The target is a Fis family transcriptional regulator from Paraburkholderia, and the binder is a nanobody. Both chains are numbered straight through from the first residue shown.

Target sequence: MLLPMSTAIAQRISLENHLSLETLRSGAGGEHHFNGMCQAACIASLLCEAGYGTAREGLFGEAERVLLDCRRAGIETENWRFDGKSYRILAEVLTLHDKQLSITPVRELIRANERLKTS

Starting nanobody, the first parent sequence: QVKLEESGGGLVQAGGSLRLSCAASERSLSRRGMAWFRQAPGAEREFVAVINSSGGRTYYADSVKGRFTISRDNAKVTVYLQMNNLKREDTAVYFCAVAFLFTANPEPEFYEYWGQGTQVTVSS

Modelled complex:
């Protein structure tokens, strides 16, 4: 059985994710930060499906709604920001993902990423 | 430009079967949830079925559950709808749709790309 990633690597990924969310919250973010949130939410959802982490009912549906609304605004107005409610939903996703990073074998994380890259 | 090309529609007798296909023009769309919707004349577009990006989760409208099967072939970036035991109320234009993201949601607003539609007509 493969081990989870090192604490240092997990903390770096967590920091990058939370900094992207804070940058978007502040209104200083762009499409790059937004795409990072989409990717983190996708991986978190796939890992839950694989048995790593437990999300409350509706979390990923709410996250998808928040991300959809933000993308529409960003494309139309170049404003890539989250308000307070949207921020809390995505922060909840990132908190779940932080736990996933600490317990998920590296092999399973690689599998989740490969599913996002299939072509 | 992203293009979705549906095929497999047509006229079929009640109780019969059809298989719809929808091919996407861009390989990156193999990472998205994919769905079928339908719209009868004078009616609102309604959700039929969705399959998530990995293929591990599917969801169906109650009206088609047990009769329709959604599947995907990521190598061809294609989604399929196998429709068995067709009924007259299944008559509609069927639209292929590609989700904004990974999660399956029955609301049409979550779908970024839409096909032109293919007519399915079920006769008695």
């Amino acid at each position: 059985m493969l081990l989870p990633m090192s604490t240092a690597i997990a903390q770096r990924i967590s920091l990058e994710n939370h900094l992207s969310l804070e940058t978007l919250r502040s209104g200083a973010g762009g499409e790059h930060h937004f795409n990072g949130m989409c990717q983190a939410a996708c991986i978190a959802s796939l890992l839950c499906e694989a048995g790593y982490g437990t999300a409350r009912e509706g979390l990923f549906g709410e996250a998808e709604r928040v991300l959809l609304d933000c993308r529409r605004a960003g494309i139309e107005t170049e404003n890539w920001r989250f308000d307070g409610k949207s921020y809390r939903i995505l922060a909840e996703v990132l908190t779940l993902h932080d736990k996933q990073l600490s317990i998920t074998p590296v092999r399973e994380l690689i599998r989740a990423n490969e599913r996002l890259k299939t072509s | 430009q992203v293009k979705l090309e549906e095929s497999g529609g047509g006229l079929v007798q009640a109780g019969g079967s059809l298989r719809l296909s929808c091919a996407a023009s861009e390989r990156s769309l193999s990472r998205r949830g994919m769905a079928w919707f339908r719209q009868a004349p004078g009616a609102e577009r309604e959700f039929v079925a969705v399959i998530n990006s990995s293929g591990g989760r599917t969801y169906y409208a109650d009206s088609v559950k047990g009769r329709f099967t959604i599947s995907r072939d990521n190598a061809k970036v294609t989604v399929y709808l196998q429709m068995n035991n067709l009924k007259r109320e299944d008559t509609a234009v069927y639209f292929c749709a590609v989700a904004f993201l990974f999660t399956a949601n029955p609301e049409p607003e979550f779908y970024e790309y839409w096909g032109q539609g293919t007519q399915v007509t079920v006769s008695s």

Every structure and every binding effect described here is computed; none has been measured in a laboratory.

The first mutant combines two replacements, serine 54 to lysine in CDR2 and threonine 103 to tyrosine in CDR3. It is predicted to bind far worse, so the parent sequence stands. In the parent, the binder's Ser54 only grazes target residues Leu46, Glu49 and Arg115, while Thr103 hydrogen-bonds to the target's Glu64 and rests against it. The mutant yields no dependable pose, so its new contacts cannot be read. The bulk of tyrosine may be hard to fit beside Glu64, but the two changes came together and neither can be blamed alone.

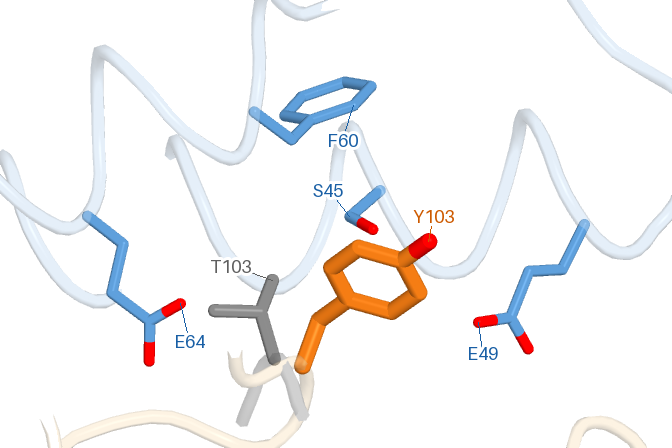
Threonine 103 to tyrosine, with the old side chain in gray, the new one in orange, and target residues Ser45, Glu49, Phe60 and Glu64 in blue. Dashes in these pictures mark polar contacts in a single prediction; the discussion ignores those that don't recur across predictions.

Next comes phenylalanine 110 to glycine, in CDR3. Predicted affinity falls, and the parent sequence is kept. Phe110 lies against the target's Glu64, Arg65 and Leu68, its ring covering both a greasy side chain and the charged ones beside it. Glycine has no side chain with which to do this, which probably accounts for the loss, though the model gives no trustworthy pose for the mutant.

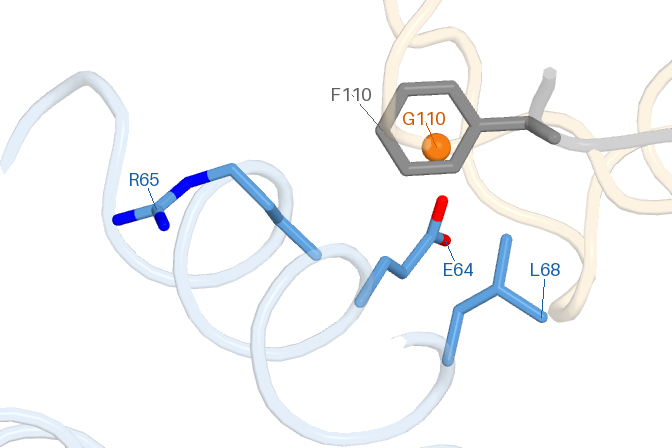
Phenylalanine 110 to glycine, drawn with target residues Glu64, Arg65 and Leu68.

The same position is then changed from phenylalanine 110 to glutamine. This mutant scores far below the parent sequence, which remains in place. Glutamine has length and can hydrogen-bond, but it is polar and lacks a ring, so it is likely a poor substitute against Leu68. Why it should fare worse than glycine is not something the contacts explain, since this pose is also too uncertain to read.

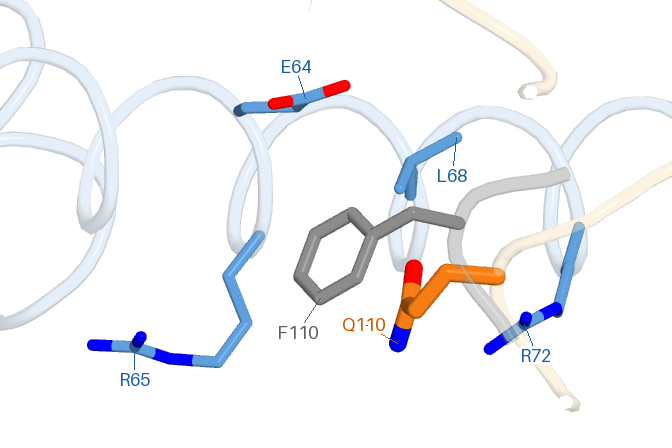
Phenylalanine 110 to glutamine, drawn with target residues Glu64, Arg65, Leu68 and Arg72.

Another mutant pairs serine 54 to alanine with phenylalanine 110 to aspartate. It is predicted to bind worse than the parent sequence, and neither replacement is carried forward. An acid at 110 could in principle suit the target's Arg65, but it would also sit near the like-charged Glu64 and give up the aromatic surface. That is an inference, as no reliable pose emerges. Ser54 makes only marginal contact in the parent, yet the pairing leaves its share of the result unknown.

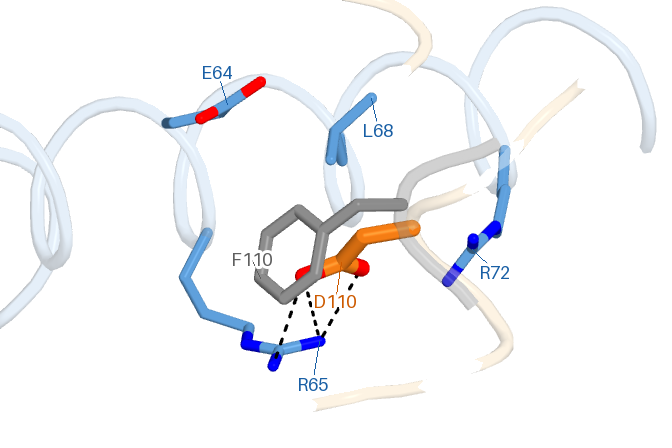
Phenylalanine 110 to aspartate, drawn with target residues Glu64, Arg65, Leu68 and Arg72.

Attention moves to glutamate 109 to tryptophan, also in CDR3. Predicted affinity falls steeply, and the parent sequence is unchanged. Glu109 forms a salt bridge with the target's Arg65 and packs against it, while its backbone hydrogen-bonds to Arg72. Tryptophan is large and uncharged, so the salt bridge cannot survive; losing that negative charge beside two arginines is the likeliest reason for the drop. The mutant's own contacts are not resolved.

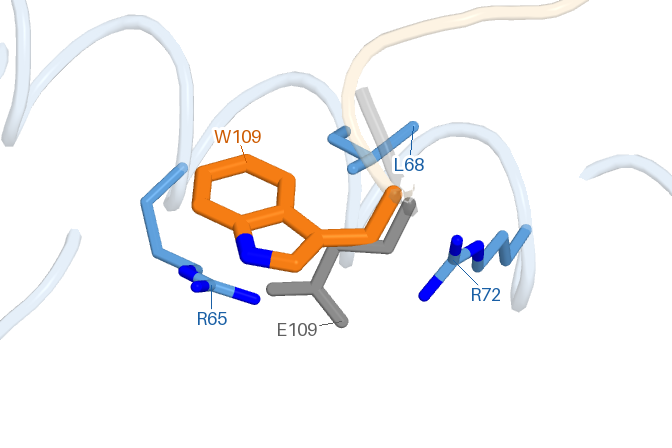
Glutamate 109 to tryptophan, with the variant laid onto the earlier design's pose and target residues Arg65, Leu68 and Arg72 drawn.

Phenylalanine 110 to leucine keeps the position hydrophobic while removing the ring. Even so, the mutant scores far below the parent sequence and is dropped. Greasiness alone, then, does not seem to be enough next to Glu64, Arg65 and Leu68; the flat aromatic face of phenylalanine appears to matter. The pose is again too unsure to show what leucine does instead.

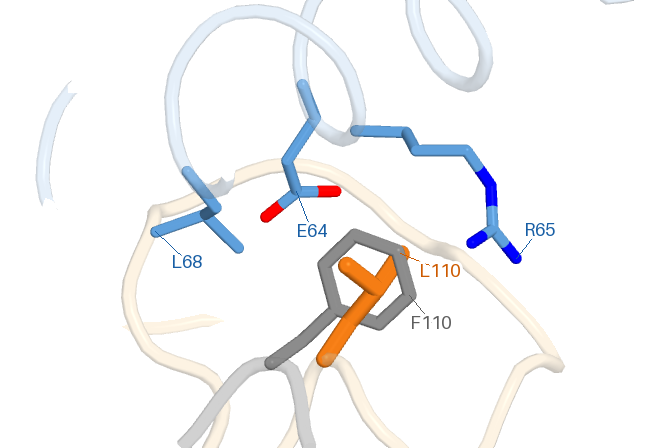
Phenylalanine 110 to leucine, drawn with target residues Glu64, Arg65 and Leu68.

In CDR2, arginine 57 to glutamine leaves predicted affinity essentially where it was, and the parent sequence is retained. Arg57 has no lasting contact with the target in this model, and neither does the glutamine that replaces it. Removing a positive charge that is not engaged would be expected to cost little.

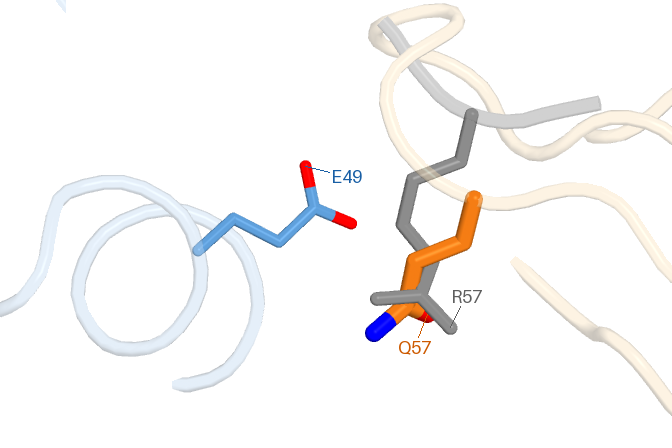
Arginine 57 to glutamine, drawn with target residue Glu49.

A neighbouring CDR2 position gives serine 53 to lysine. This mutant is predicted to bind better, and it becomes the new parent sequence. The small Ser53 hardly reaches the target's Leu46, whereas Lys53 packs against it, plausibly because its longer chain extends farther. CDR3 changes too: the binder's Leu101 now packs on Cys42 but no longer on Glu64, and Phe102 gains packing on Glu64 and a backbone hydrogen bond to it. The backbone bond from Glu109 to Arg72 is lost.

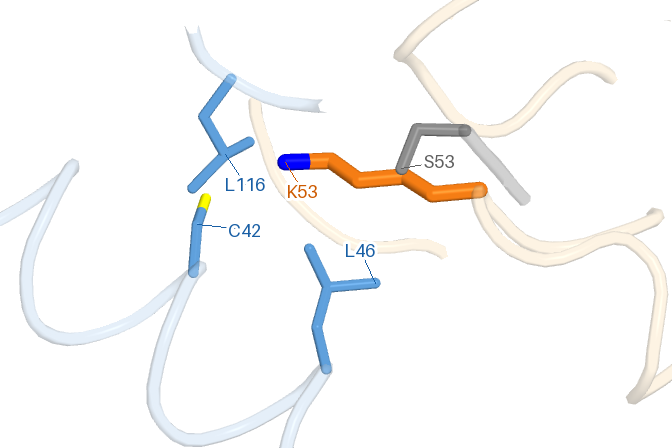
Serine 53 to lysine, drawn with target residues Cys42, Leu46 and Leu116.

With Lys53 in place, the next mutant changes phenylalanine 102 to methionine and threonine 103 to serine, side by side in CDR3. It scores above the parent sequence, and both replacements are carried forward. Phe102 packs on the target's Ala41, Cys42, Phe60 and Glu64; Met102 holds all of these, adds Ala63, and keeps the backbone hydrogen bond to Glu64. Thr103 merely brushes Glu64 in this parent, while Ser103 makes a backbone hydrogen bond to it. Nearby, the binder's Asn105 now packs on Gly61. Methionine's unbranched, flexible chain may follow this hydrophobic patch well, but the gain belongs to the pair and cannot be divided.

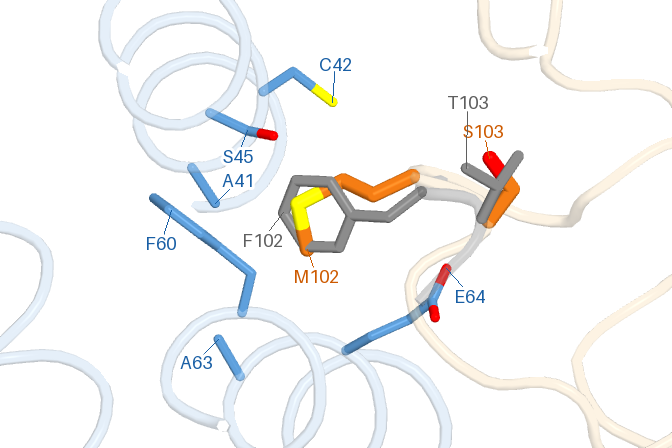
Phenylalanine 102 to methionine and threonine 103 to serine, drawn with target residues Ala41, Cys42, Ser45, Phe60, Ala63 and Glu64.

Phenylalanine 100 to methionine makes a similar exchange two positions earlier in CDR3. Here the mutant is predicted to bind far worse, and the parent sequence holds. Phe100 packs across the target's Glu64, Leu67, Leu68 and Arg71. Methionine is also hydrophobic, so the loss of the aromatic ring is the probable cause, although no solid pose is available to confirm it.

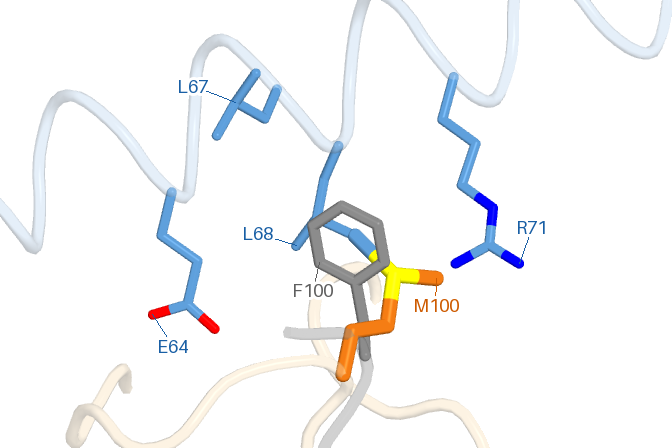
Phenylalanine 100 to methionine, drawn with target residues Glu64, Leu67, Leu68 and Arg71.

Two CDR3 replacements follow together, asparagine 105 to arginine and phenylalanine 110 to isoleucine. Predicted affinity falls sharply, and neither is kept. In the parent, Asn105 packs on the target's Gly61, hydrogen-bonds through its side chain to that residue's backbone, and also hydrogen-bonds to Glu64. Arginine is much larger and may not fit in asparagine's place, while isoleucine removes the ring at 110. With no clear pose, the damage cannot be apportioned.

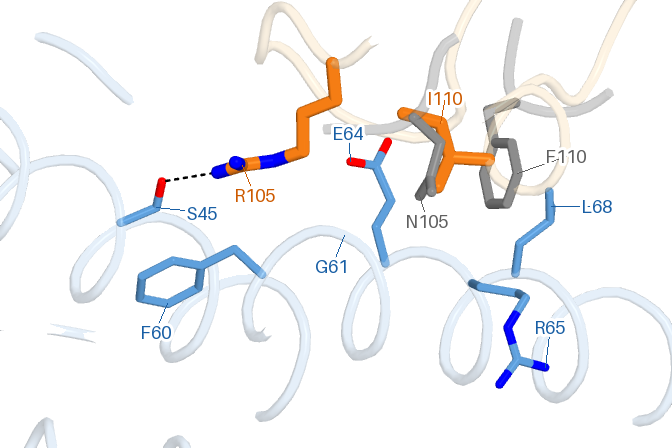
Asparagine 105 to arginine and phenylalanine 110 to isoleucine, drawn with target residues Ser45, Phe60, Gly61, Glu64, Arg65 and Leu68.

Glutamate 109 to tyrosine returns to the acidic position. The mutant scores far below the parent sequence, which stays as it is. In this parent, Glu109 bridges both Arg65 and Arg72 of the target and packs on Leu68. Tyrosine could still pack, but it carries no negative charge to offer the two arginines, the same shortfall as with tryptophan. Its actual placement remains unclear.

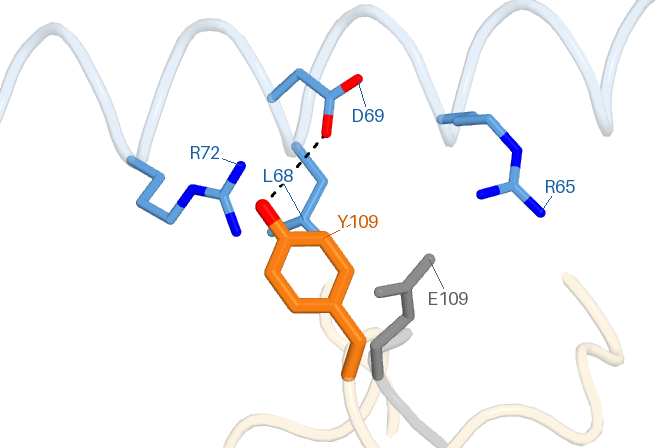
Glutamate 109 to tyrosine, drawn with target residues Arg65, Leu68, Asp69 and Arg72.

Another pair joins alanine 104 to leucine with asparagine 105 to arginine. It is predicted to bind far worse, and the parent sequence survives. Ala104 packs on the target's Phe60 and Glu64 and makes a backbone hydrogen bond to Glu64. In the mutant the whole pose shifts, and neither Leu104 nor Arg105 keeps a steady contact. The binder's Asn52 loses its hydrogen bond to Glu49, Leu101 its packing on Leu67, and Met102 its packing on Ala41, while the binder's Arg32 ends up near the like-charged Arg71. New hydrogen bonds from the Lys53 side chain to the backbone of Leu116 and Lys117 do not make up for this. Added bulk at 104 and 105 is a plausible cause, shared between the two.

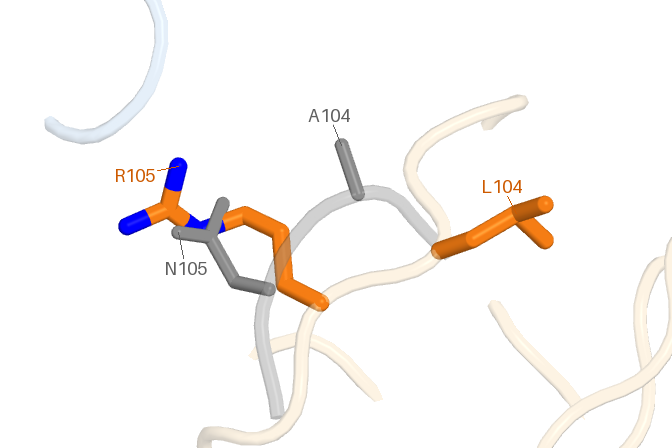
Asparagine 105 to arginine and alanine 104 to leucine, with the old binder laid onto the new pose and no target residue close enough to be drawn.

Phenylalanine 110 to isoleucine is now made alone. Predicted affinity again falls far, and the parent sequence is untouched. Ile110 still packs on the target's Glu64 and Arg65 but loses Leu68, in keeping with a smaller side chain that has no ring. Elsewhere, Asn52 gives up its bond to Glu49 and Leu101 its packing on Cys38 and Leu67. Lys53 gains hydrogen bonds to the backbone of Arg115 and Thr118, and Phe100 gains packing on Cys38, without rescuing the score.

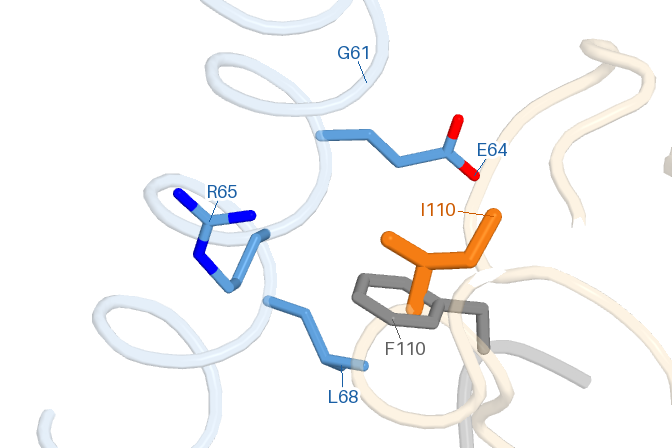
Phenylalanine 110 to isoleucine, drawn with target residues Gly61, Glu64, Arg65 and Leu68.

Alanine 104 to glycine removes a single methyl group. The mutant is nonetheless predicted to bind far worse and is not adopted. Gly104 keeps the backbone hydrogen bond to Glu64 but loses the packing on Phe60 and Glu64. Asn105 also loses its packing on Gly61 and its backbone bond to Glu64, and Leu101 leaves Leu67. Arg31 picks up contacts with Leu116. Glycine's flexibility may loosen this stretch of the loop, though that is only an inference.

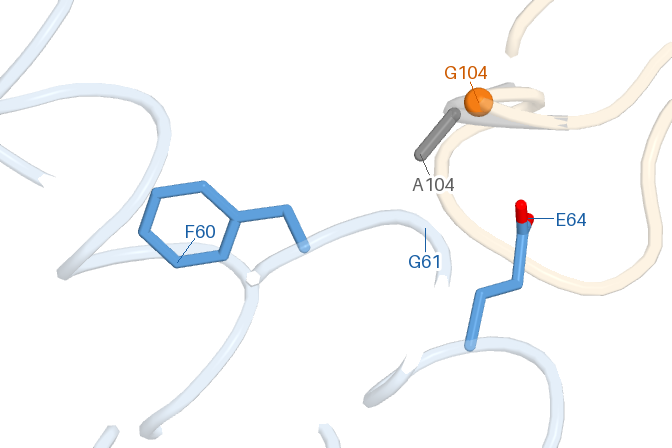
Alanine 104 to glycine, drawn with target residues Phe60, Gly61 and Glu64.

One more pair sets asparagine 105 to arginine beside glutamate 109 to aspartate. It scores far below the parent sequence, so neither change is accepted. Aspartate keeps the negative charge but is shorter, and may reach the target's Arg65 and Arg72 less well; arginine at 105 again brings bulk to the place where Asn105 meets Gly61 and Glu64. The pose is unreliable, and the two effects cannot be separated.

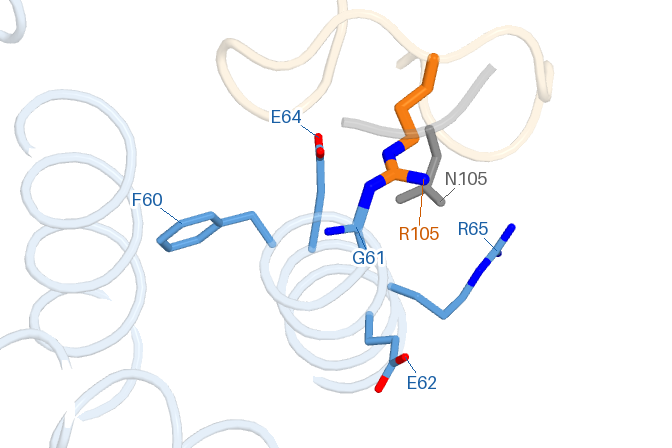
Asparagine 105 to arginine, drawn with target residues Phe60, Gly61, Glu62, Glu64 and Arg65.

That was the last mutant. The best design overall is therefore the parent carrying lysine 53, methionine 102 and serine 103, predicted to bind far better than the starting nanobody, with only moderate confidence in its modelled interface.

Final nanobody: QVKLEESGGGLVQAGGSLRLSCAASERSLSRRGMAWFRQAPGAEREFVAVINKSGGRTYYADSVKGRFTISRDNAKVTVYLQMNNLKREDTAVYFCAVAFLMSANPEPEFYEYWGQGTQVTVSS

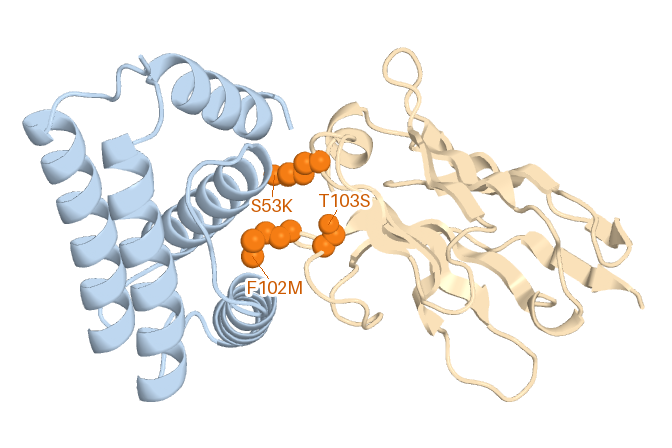
The whole final complex, with the target in pale blue, the binder in pale orange, and the side chains that differ from the start as orange spheres.

Taken together, the predictions favor a binder that lays CDR3 over the target's helices, meeting a hydrophobic surface edged with charge. Positions 100 and 110 want phenylalanine: methionine fails at 100, and nothing tried at 110, whether small, polar, acidic or aliphatic, replaces the ring. Position 109 wants glutamate, facing Arg65 and Arg72; uncharged aromatics fail there, and the shorter aspartate is tested only alongside another change. Position 102 accepts methionine against Ala41, Cys42, Phe60 and Ala63, with serine beside it at 103, a gain credited to the pair. Alanine suits 104, where glycine is too little and leucine, seen only in a pair, is doubtful. Asparagine looks right at 105, since every mutant with arginine there does badly, though always with a partner change.

In CDR2, a long, positively charged lysine at 53 is favored near Leu46 and Leu116. Arg57 seems dispensable in the starting design, but it forms a salt bridge with Glu49 in the final model, where its replacement is untested. Leu101, Asn52 and Glu112 also make contacts there, to the hydrophobic surface, Glu49 and Arg71 respectively, and none has been varied. What the predictions advise against is trimming the aromatic rings, removing the acid that faces the arginines, or crowding the tight turn of contacts around Gly61 and Glu64.